Biochemist: What is the target, and where is its site?

Structural biologist: It is a minor capsid protein from Bacillaceae, possibly just one domain. The site spans several strands and neighbouring loops. Every structure here is predicted, and every verdict on binding is computed from those structures rather than measured.

Biochemist: The target sequence is: MNVEQLVLDVLNEQSYDVPVVSPILLEENSIAVMGMTTNEYRHYYDGAKEQSFLFQVLVRHDVQFEAYRTLLQIVNDLLRTEGASNSDSYDFKKITITEDPKKIVQADEYYIFGAQFSADLYIRGVVNND

The starting minibinder, our first parent, is: GTTTETENDYKLPVEKNGKEDDASLKIKWTTTTDGDTTKETVSLSLTAKGVSIPLLMPAKDYDKIKEVDFFGIKLTPEAKKQLENQ

Backbone model:
């Protein structure tokens, strides 16, 4: 399972003024999603499992307020993710913030703001029903 | 395609919540060449108290950085001098 793609799928359902990419920021205004740590913490007899992963979202923008505003919008969109992302293979049980939105980088021509999150997933097992 | 990597490790004094601490900063440069296309990226990974905070960006963005703050872990002036002398 590509955990970055799961988060990208959630964000791509929203409308942002800049591209959403993974795992590396573009050389222009952009949003990057990068997976960090994955922890599988429960297995079920039907092959289903519960899994948590940490991920980071960065927003690069040449206007400081726009980087911050976009990141806050992303936070709101991720925190409102309900227990189903409308996939037959997994559900988001919840997403929580592990590092609040902050300015990470200040440069001459751009700013990067970032936040970190934890996502809990329920991943459905594959069961053969003869 | 060809990929080359250069990695430097630094043990740097940092400050978090007004308290000095030591952190490991790894800076890894990666160059990937595929035909006529060359991409250079830099990864800054700060590890403090067992927590690693990665920041992955194109290499040319690294040269323009003025300030870095890893979620409240700031480089001390002494650490900045150490990095500038590289």
């Amino acid at each position: 399972m590509n955990v970055e793609q799961l988060v990208l799928d959630v964000l791509n359902e929203q409308s942002y003024d800049v591209p959403v990419v993974s795992p590396i920021l573009l050389e222009e205004n952009s949003i990057a999603v990068m997976g960090m740590t994955t922890n599988e913490y429960r297995h079920y007899y039907d092959g289903a499992k519960e899994q948590s992963f940490l991920f980071q979202v960065l927003v690069r923008h040449d206007v400081q307020f726009e980087a911050y505003r976009t990141l806050l919008q992303i936070v709101n969109d991720l925190l409102r993710t309900e227990g189903a992302s409308n996939s037959d293979s997994y559900d988001f049980k919840k997403i929580t913030i592990t590092e609040d939105p902050k300015k990470i980088v200040q440069a001459d021509e751009y700013y990067i703001f970032g936040a970190q999150f934890s996502a809990d997933l329920y991943i459905r097992g594959v069961v053969n029903n003869d | 395609g060809t990929t080359t990597e250069t990695e430097n490790d630094y043990k740097l004094p940092v400050e978090k919540n007004g308290k000095e601490d030591d952190a490991s900063l790894k800076i890894k440069w990666t160059t990937t060449t595929d035909g006529d296309t060359t991409k250079e990226t830099v990864s800054l990974s700060l590890t403090a108290k067992g927590v690693s905070i990665p920041l992955l960006m194109p290499a040319k963005d690294y040269d323009k950085i003025k300030e870095v703050d890893f979620f409240g872990i700031k480089l001390t002036p002494e650490a900045k001098k150490q990095l500038e002398n590289q």

What happens with binder edits L56→W + M57→Y + D69→L?

Structural biologist: That candidate is predicted to bind worse. It adds aromatic bulk to strand 4 and removes a charge from strand 5, but neither it nor the parent docks convincingly, so contacts cannot say why.

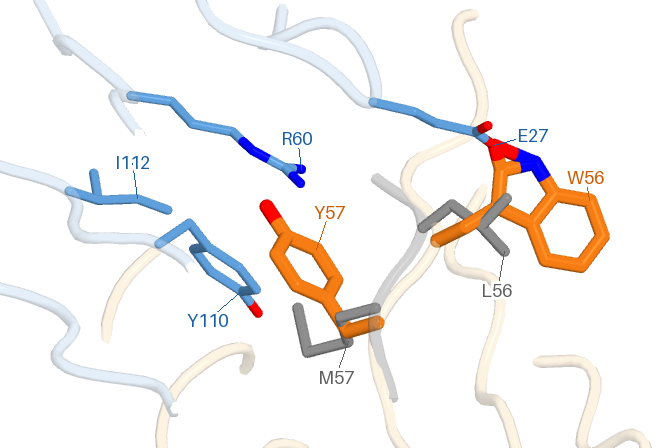
L56→W and M57→Y near target E27, R60, Y110 and I112, with the old binder laid onto the new pose; old side chains are gray, new ones orange and target residues blue. Throughout, dashed lines are the polar contacts of just the one model drawn; the text counts only contacts that most of the models share.

Biochemist: What about L55→I, in strand 4?

Structural biologist: Predicted affinity increases greatly. A credible binding mode appears, with I55 against target I104. Isoleucine branches close to the backbone and favors strands, so it may steady this one while offering a hydrophobic contact. This becomes the parent.

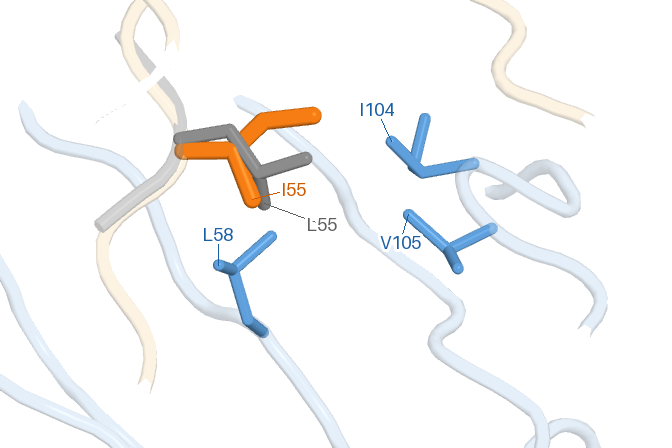
L55→I with target L58, I104 and V105.

Biochemist: And M57→L + V68→I, in strands 4 and 5?

Structural biologist: The pair is predicted to weaken binding. M57 grazes target I24, V105, Y110 and I112, whereas leucine grazes only the last two. Position 68 stays against target V105, but binder T41 loses target I24 and binder I55 loses target I104. Neither edit can be singled out, and the parent stays.

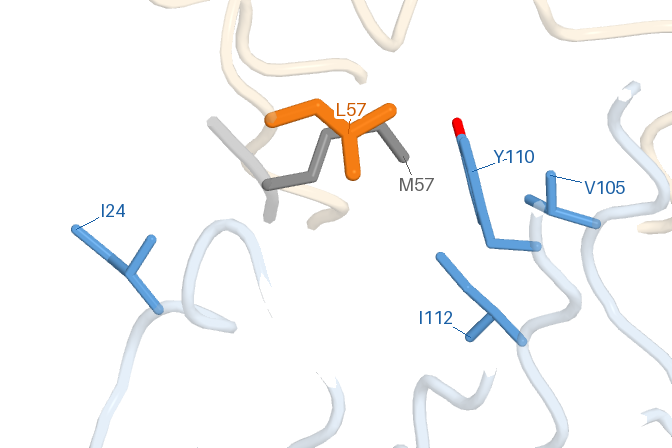
M57→L with target I24, V105, Y110 and I112.

Biochemist: What does V68→I do alone?

Structural biologist: It is predicted to diminish binding sharply. Both side chains rest on target V105, and binder I55 even gains target L58, so the contacts leave the drop unexplained. V68 is retained.

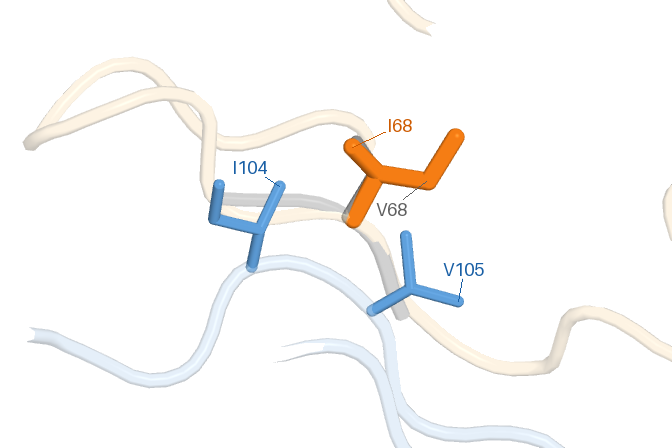
V68→I with target I104 and V105.

Biochemist: How about S52→N + V68→I?

Structural biologist: This candidate is predicted to bind worse. In strand 4, position 52 only brushes target M36 either way. Where V68 sits firmly on target V105, I68 just skims I104 and V105, and binder I55 loses target I104. Looser packing may be the cost, and the parent is unchanged.

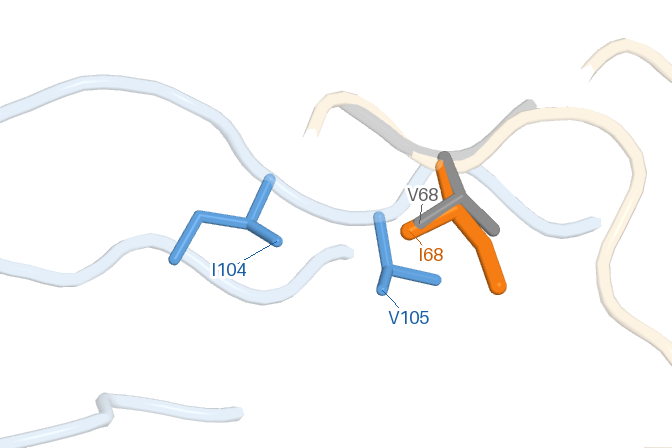
V68→I with target I104 and V105.

Biochemist: And D21→E + V68→I?

Structural biologist: Together they are predicted to strengthen binding, and both carry forward. Position 68 keeps target V105, while binder K64 loses a backbone hydrogen bond with target D108. Since V68→I alone fares much worse on the same parent, D21→E makes the difference here. Yet neither acid at that strand 2 position steadily contacts the target, so any effect is presumably indirect.

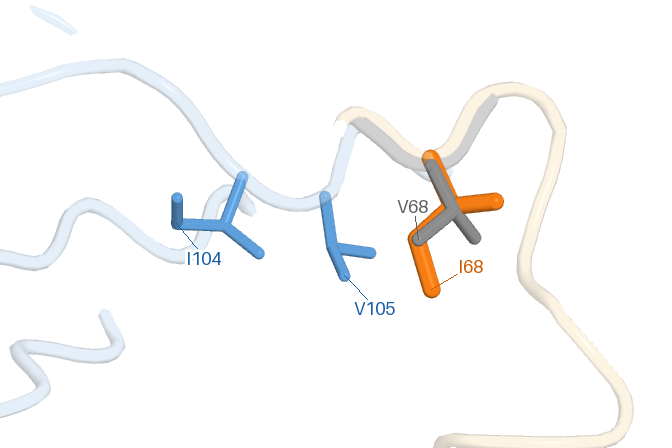
V68→I with target I104 and V105.

Biochemist: What comes of I55→M + F71→W?

Structural biologist: Predicted affinity decreases steeply, and the docking becomes uncertain. In the parent, I55 meets target I104, and F71, in a loop, lies across target E99, I104, G114, A115 and Q116. Tryptophan may be too bulky there, or flexible methionine may support the strand less well. Both are discarded.

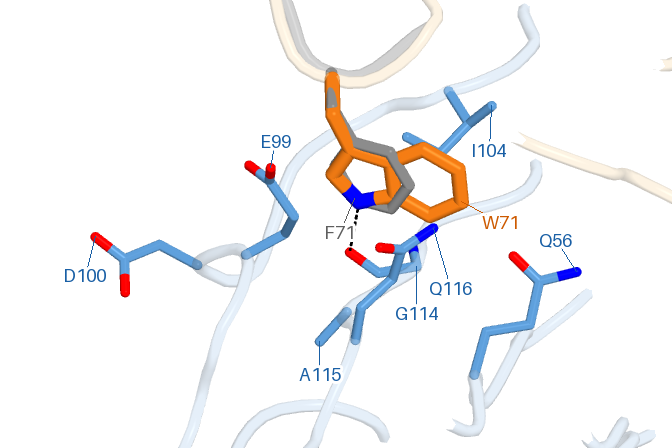
F71→W with target Q56, E99, D100, I104, G114, A115 and Q116.

Biochemist: What about S52→N by itself?

Structural biologist: It is predicted to boost binding, and joins the parent. Asparagine, like serine, has only a glancing contact with target M36, so the interface offers no clear reason.

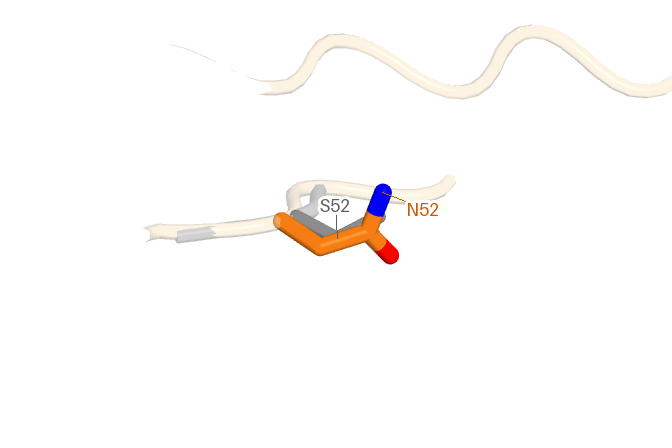
S52→N, with no target residue close enough to be drawn.

Biochemist: And I65→L, in the loop before strand 5?

Structural biologist: That is predicted to weaken binding drastically. I65 nestles against target V105, while the leucine version has no reliable placement. The two are equally large and similarly greasy, which suggests that the position of the branch matters. I65 stays.

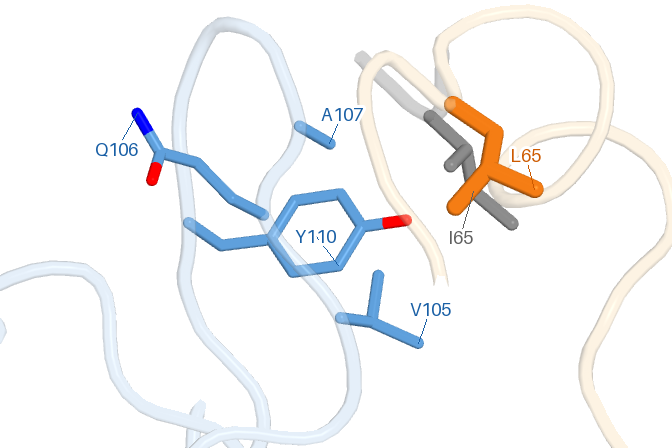
I65→L with target V105, Q106, A107 and Y110.

Biochemist: How does M57→Q + D61→S + F71→G fare?

Structural biologist: It is predicted to bind far worse, without a dependable pose, and is dropped. The parent's M57 lightly meets hydrophobic target residues I24, V105 and I112. Its D61, in helix 1, forms a salt bridge with target R60 and a backbone hydrogen bond to target Y110, packing against both. Its F71 covers the same patch as before, plus target Q56. Added polarity, lost charge and a missing ring could each contribute.

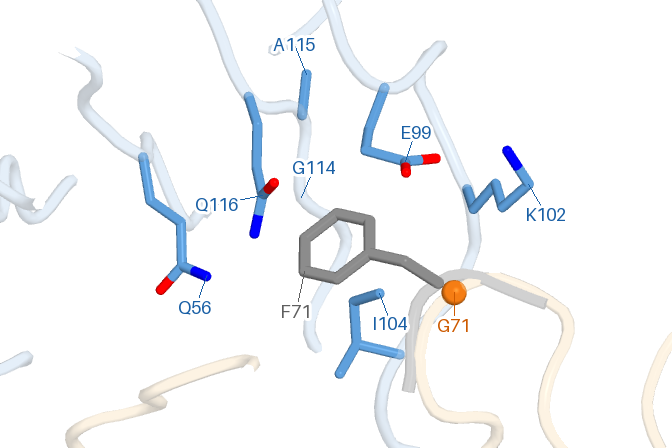
F71→G with target Q56, E99, K102, I104, G114, A115 and Q116, the variant laid onto the parent's pose.

Biochemist: What about E67→L + F71→M?

Structural biologist: Predicted affinity decreases heavily, and no trustworthy complex forms. The parent's E67, in strand 5, hydrogen-bonds backbone to backbone with target Q106, which leucine could in principle also do. Methionine is hydrophobic but lacks the flat face that F71 lays on the target. Their effects cannot be separated, and neither is kept.

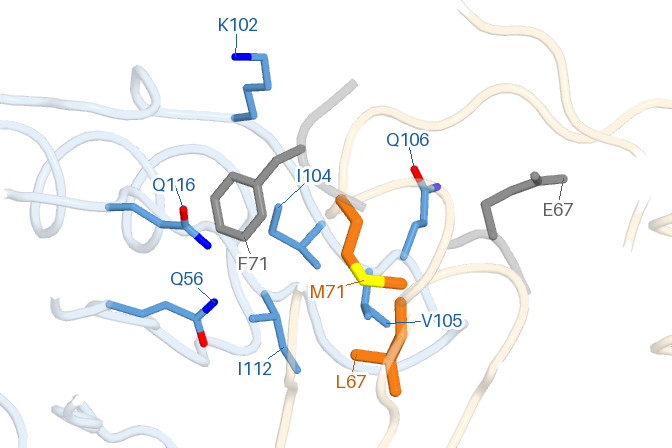
F71→M and E67→L with target Q56, K102, I104, V105, Q106, I112 and Q116, the variant laid onto the parent's pose.

Biochemist: And L56→F, in strand 4?

Structural biologist: It is predicted to diminish binding. Leucine packs against target I24 and M34, and phenylalanine adds target P23. Reaching further need not mean fitting better, and the rigid ring may sit awkwardly. Leucine remains.

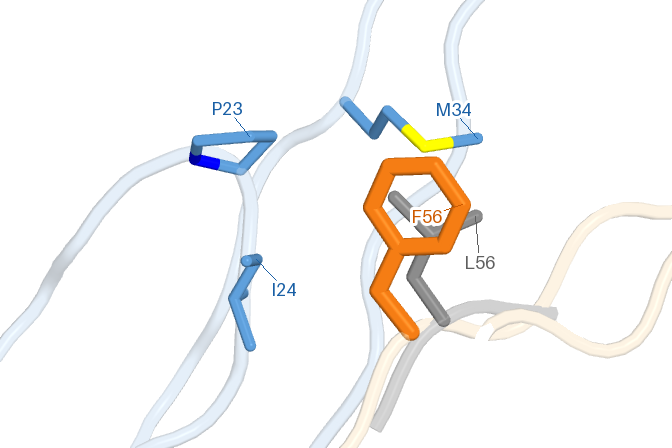
L56→F with target P23, I24 and M34.

Biochemist: What happens with W29→K + S43→A + M57→L?

Structural biologist: This candidate is predicted to bind better and becomes the parent. Positions 29 and 43, in strands 2 and 3, have no lasting target contact before or after. L57 keeps methionine's light contacts and adds target L25. Binder L56 gains target P23, and binder P58 gains target I24. Strand 4 seems to settle closer to that hydrophobic loop, though no single edit can take the credit.

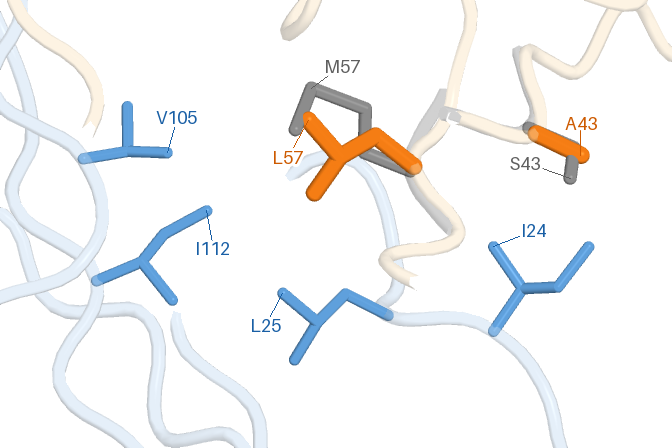
M57→L and S43→A with target I24, L25, V105 and I112.

Biochemist: How about D69→N + F71→L?

Structural biologist: They are predicted to weaken binding greatly. N69 keeps the backbone bond to target I104, adds packing on target K103 and I104, and hydrogen-bonds to the backbone of target Q106. But L71 has no steady hold on the target, and binder P58 and D61 lose packing on target I24, L25 and R60. Binder residues 51 to 53 make new contacts, suggesting a shifted pose that fails to repay those losses. The parent stands.

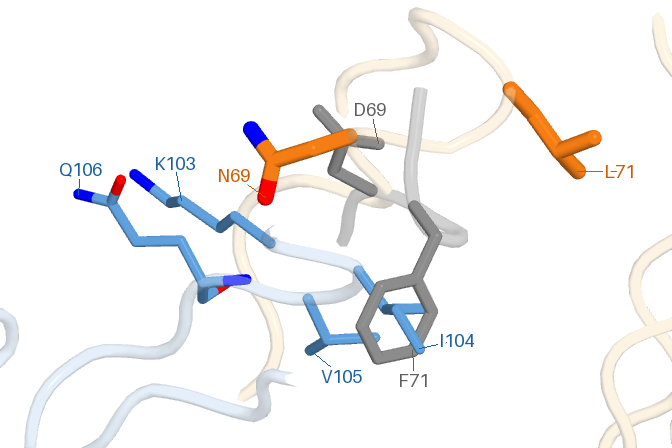
F71→L and D69→N with target K103, I104, V105 and Q106, the old binder laid onto the new pose.

Biochemist: And I68→A?

Structural biologist: Predicted affinity decreases sharply. Isoleucine rests on target V105, whereas alanine only skims I104 and V105. Despite gains by binder D61, K64 and F71, binder P58 leaves target I24 and L25, and binder K60 loses its salt bridge with target E27. A methyl group is probably too small to keep the binder seated, so I68 stays.

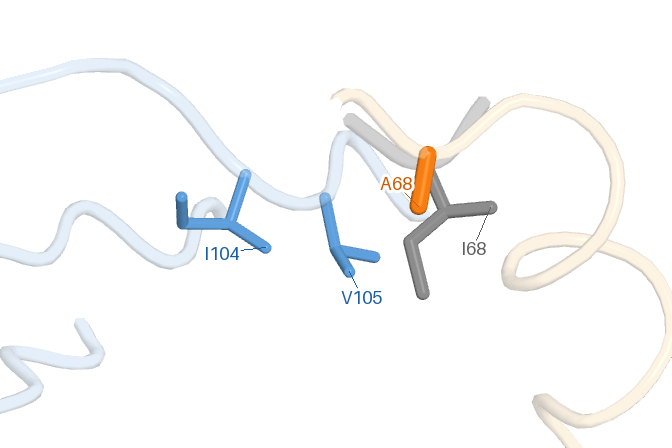
I68→A with target I104 and V105.

Biochemist: What does E67→V do?

Structural biologist: It is predicted to bind much worse, with no settled pose, and is rejected. E67 meets target Q106 through its backbone, and valine normally suits strands, so that contact does not explain it. As leucine also appears in a poorly docked candidate, this position may prefer a polar side chain.

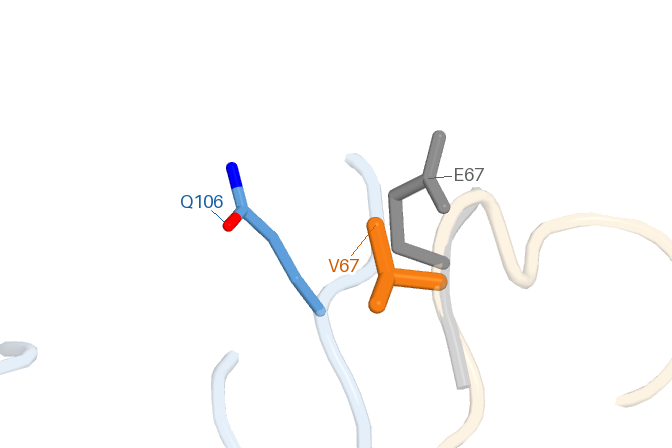
E67→V with target Q106.

Biochemist: And L56→V?

Structural biologist: Predicted affinity is essentially unchanged. Valine gives up target P23 but keeps target I24 and M34, which suggests those matter more. With no gain, the parent keeps leucine.

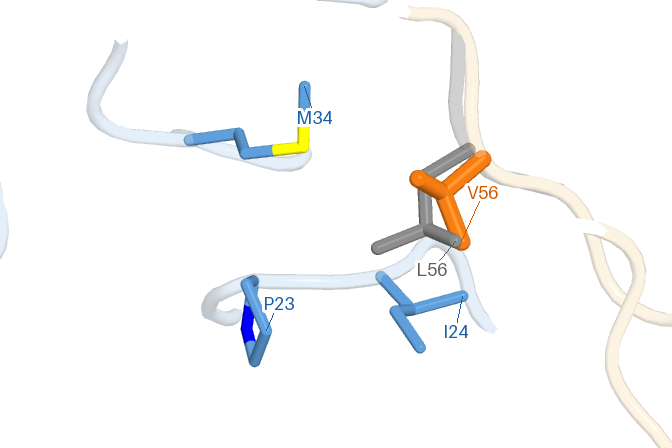
L56→V with target P23, I24 and M34.

Biochemist: What about K64→V, in helix 1?

Structural biologist: That edit is predicted to diminish binding severely. Lysine's salt bridge with target E109 gives way to valine packing on target V105, a contact binder I65 now loses. Binder D61 also loses its packing on target R60 and its backbone bond to target Y110, though another hydrogen bond to Y110 appears, and binder D69 gains packing on target I104. The charge pair probably helps position the helix. K64 is retained.

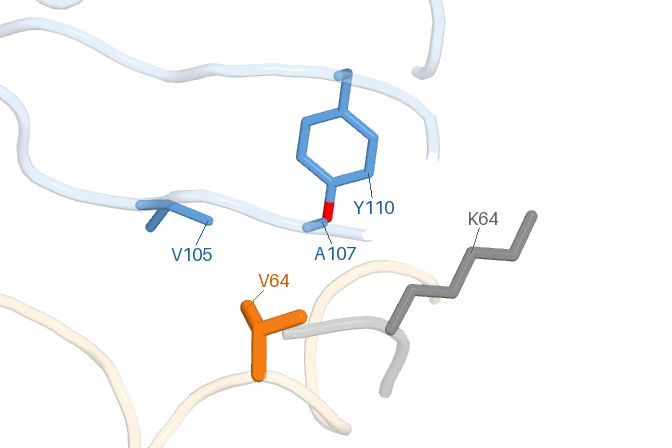
K64→V with target V105, A107 and Y110, the old binder laid onto the new pose.

Biochemist: And A43→S + L57→M + D63→N?

Structural biologist: The combination is predicted to bind worse and is not adopted. Position 43 and helix position 63 stay clear of steady target contact, while M57 loses leucine's light touch on target L25. Binder P58 loses target I24 and binder F71 loses target Q56, although I55 gains target I104 and F71 gains target K102. This fits leucine helping at 57, without isolating it.

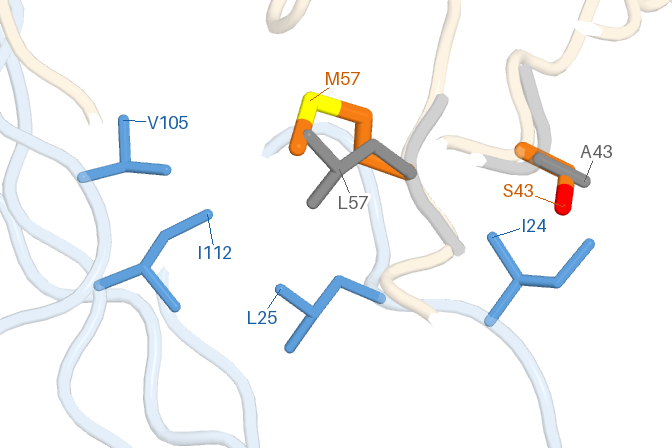
L57→M and A43→S with target I24, L25, V105 and I112.

Biochemist: Which design is best overall?

Structural biologist: The one carrying D21→E + W29→K + S43→A + S52→N + L55→I + M57→L + V68→I. It is predicted to bind far better than the start, with a confidently modelled interface. Its sequence is: GTTTETENDYKLPVEKNGKEEDASLKIKKTTTTDGDTTKETVALSLTAKGVNIPILLPAKDYDKIKEIDFFGIKLTPEAKKQLENQ

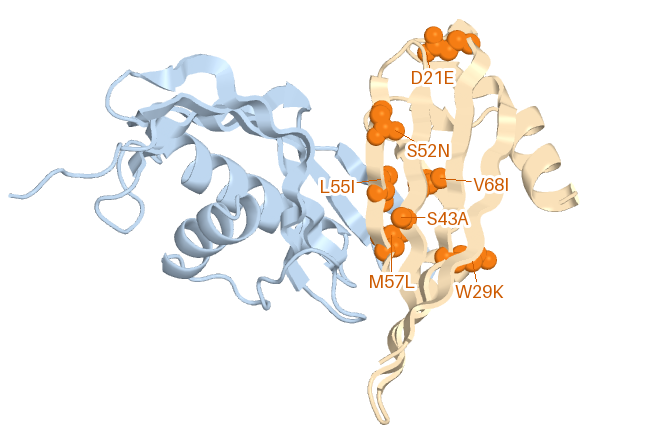
The final complex, with the target pale blue, the binder pale orange and side chains that differ from the start as orange spheres.

Biochemist: So what does this target want from a binder?

Structural biologist: The predictions favor a strand that pairs with the target's backbone, here binder K66 and E67 with target Q106, and binder D69 with target I104. Beside it, they favor branched hydrophobic side chains on target V105: isoleucine at 65, and isoleucine or valine at 68, depending on the surrounding sequence. Binder F71 covers the patch around target I104 and G114 to Q116. Every candidate replacing it is predicted to bind far worse, though each carries other edits too.

Along strand 4, binder P54, L56 and P58 meet target M34, M36 and the loop around I24, helped by binder T41, and a modest aliphatic side chain suits 56. Isoleucine is favored over leucine at 55, perhaps for shaping the strand, since its contact with target I104 does not persist. The helix supplies complementary charges: binder K60, D61 and K64 pair with target E27, R60 and E109.

The predictions argue against an aromatic ring at 56, leucine at 65, alanine at 68, and trading the charge at 64 or 67 for a greasy side chain, even where such an edit adds a contact.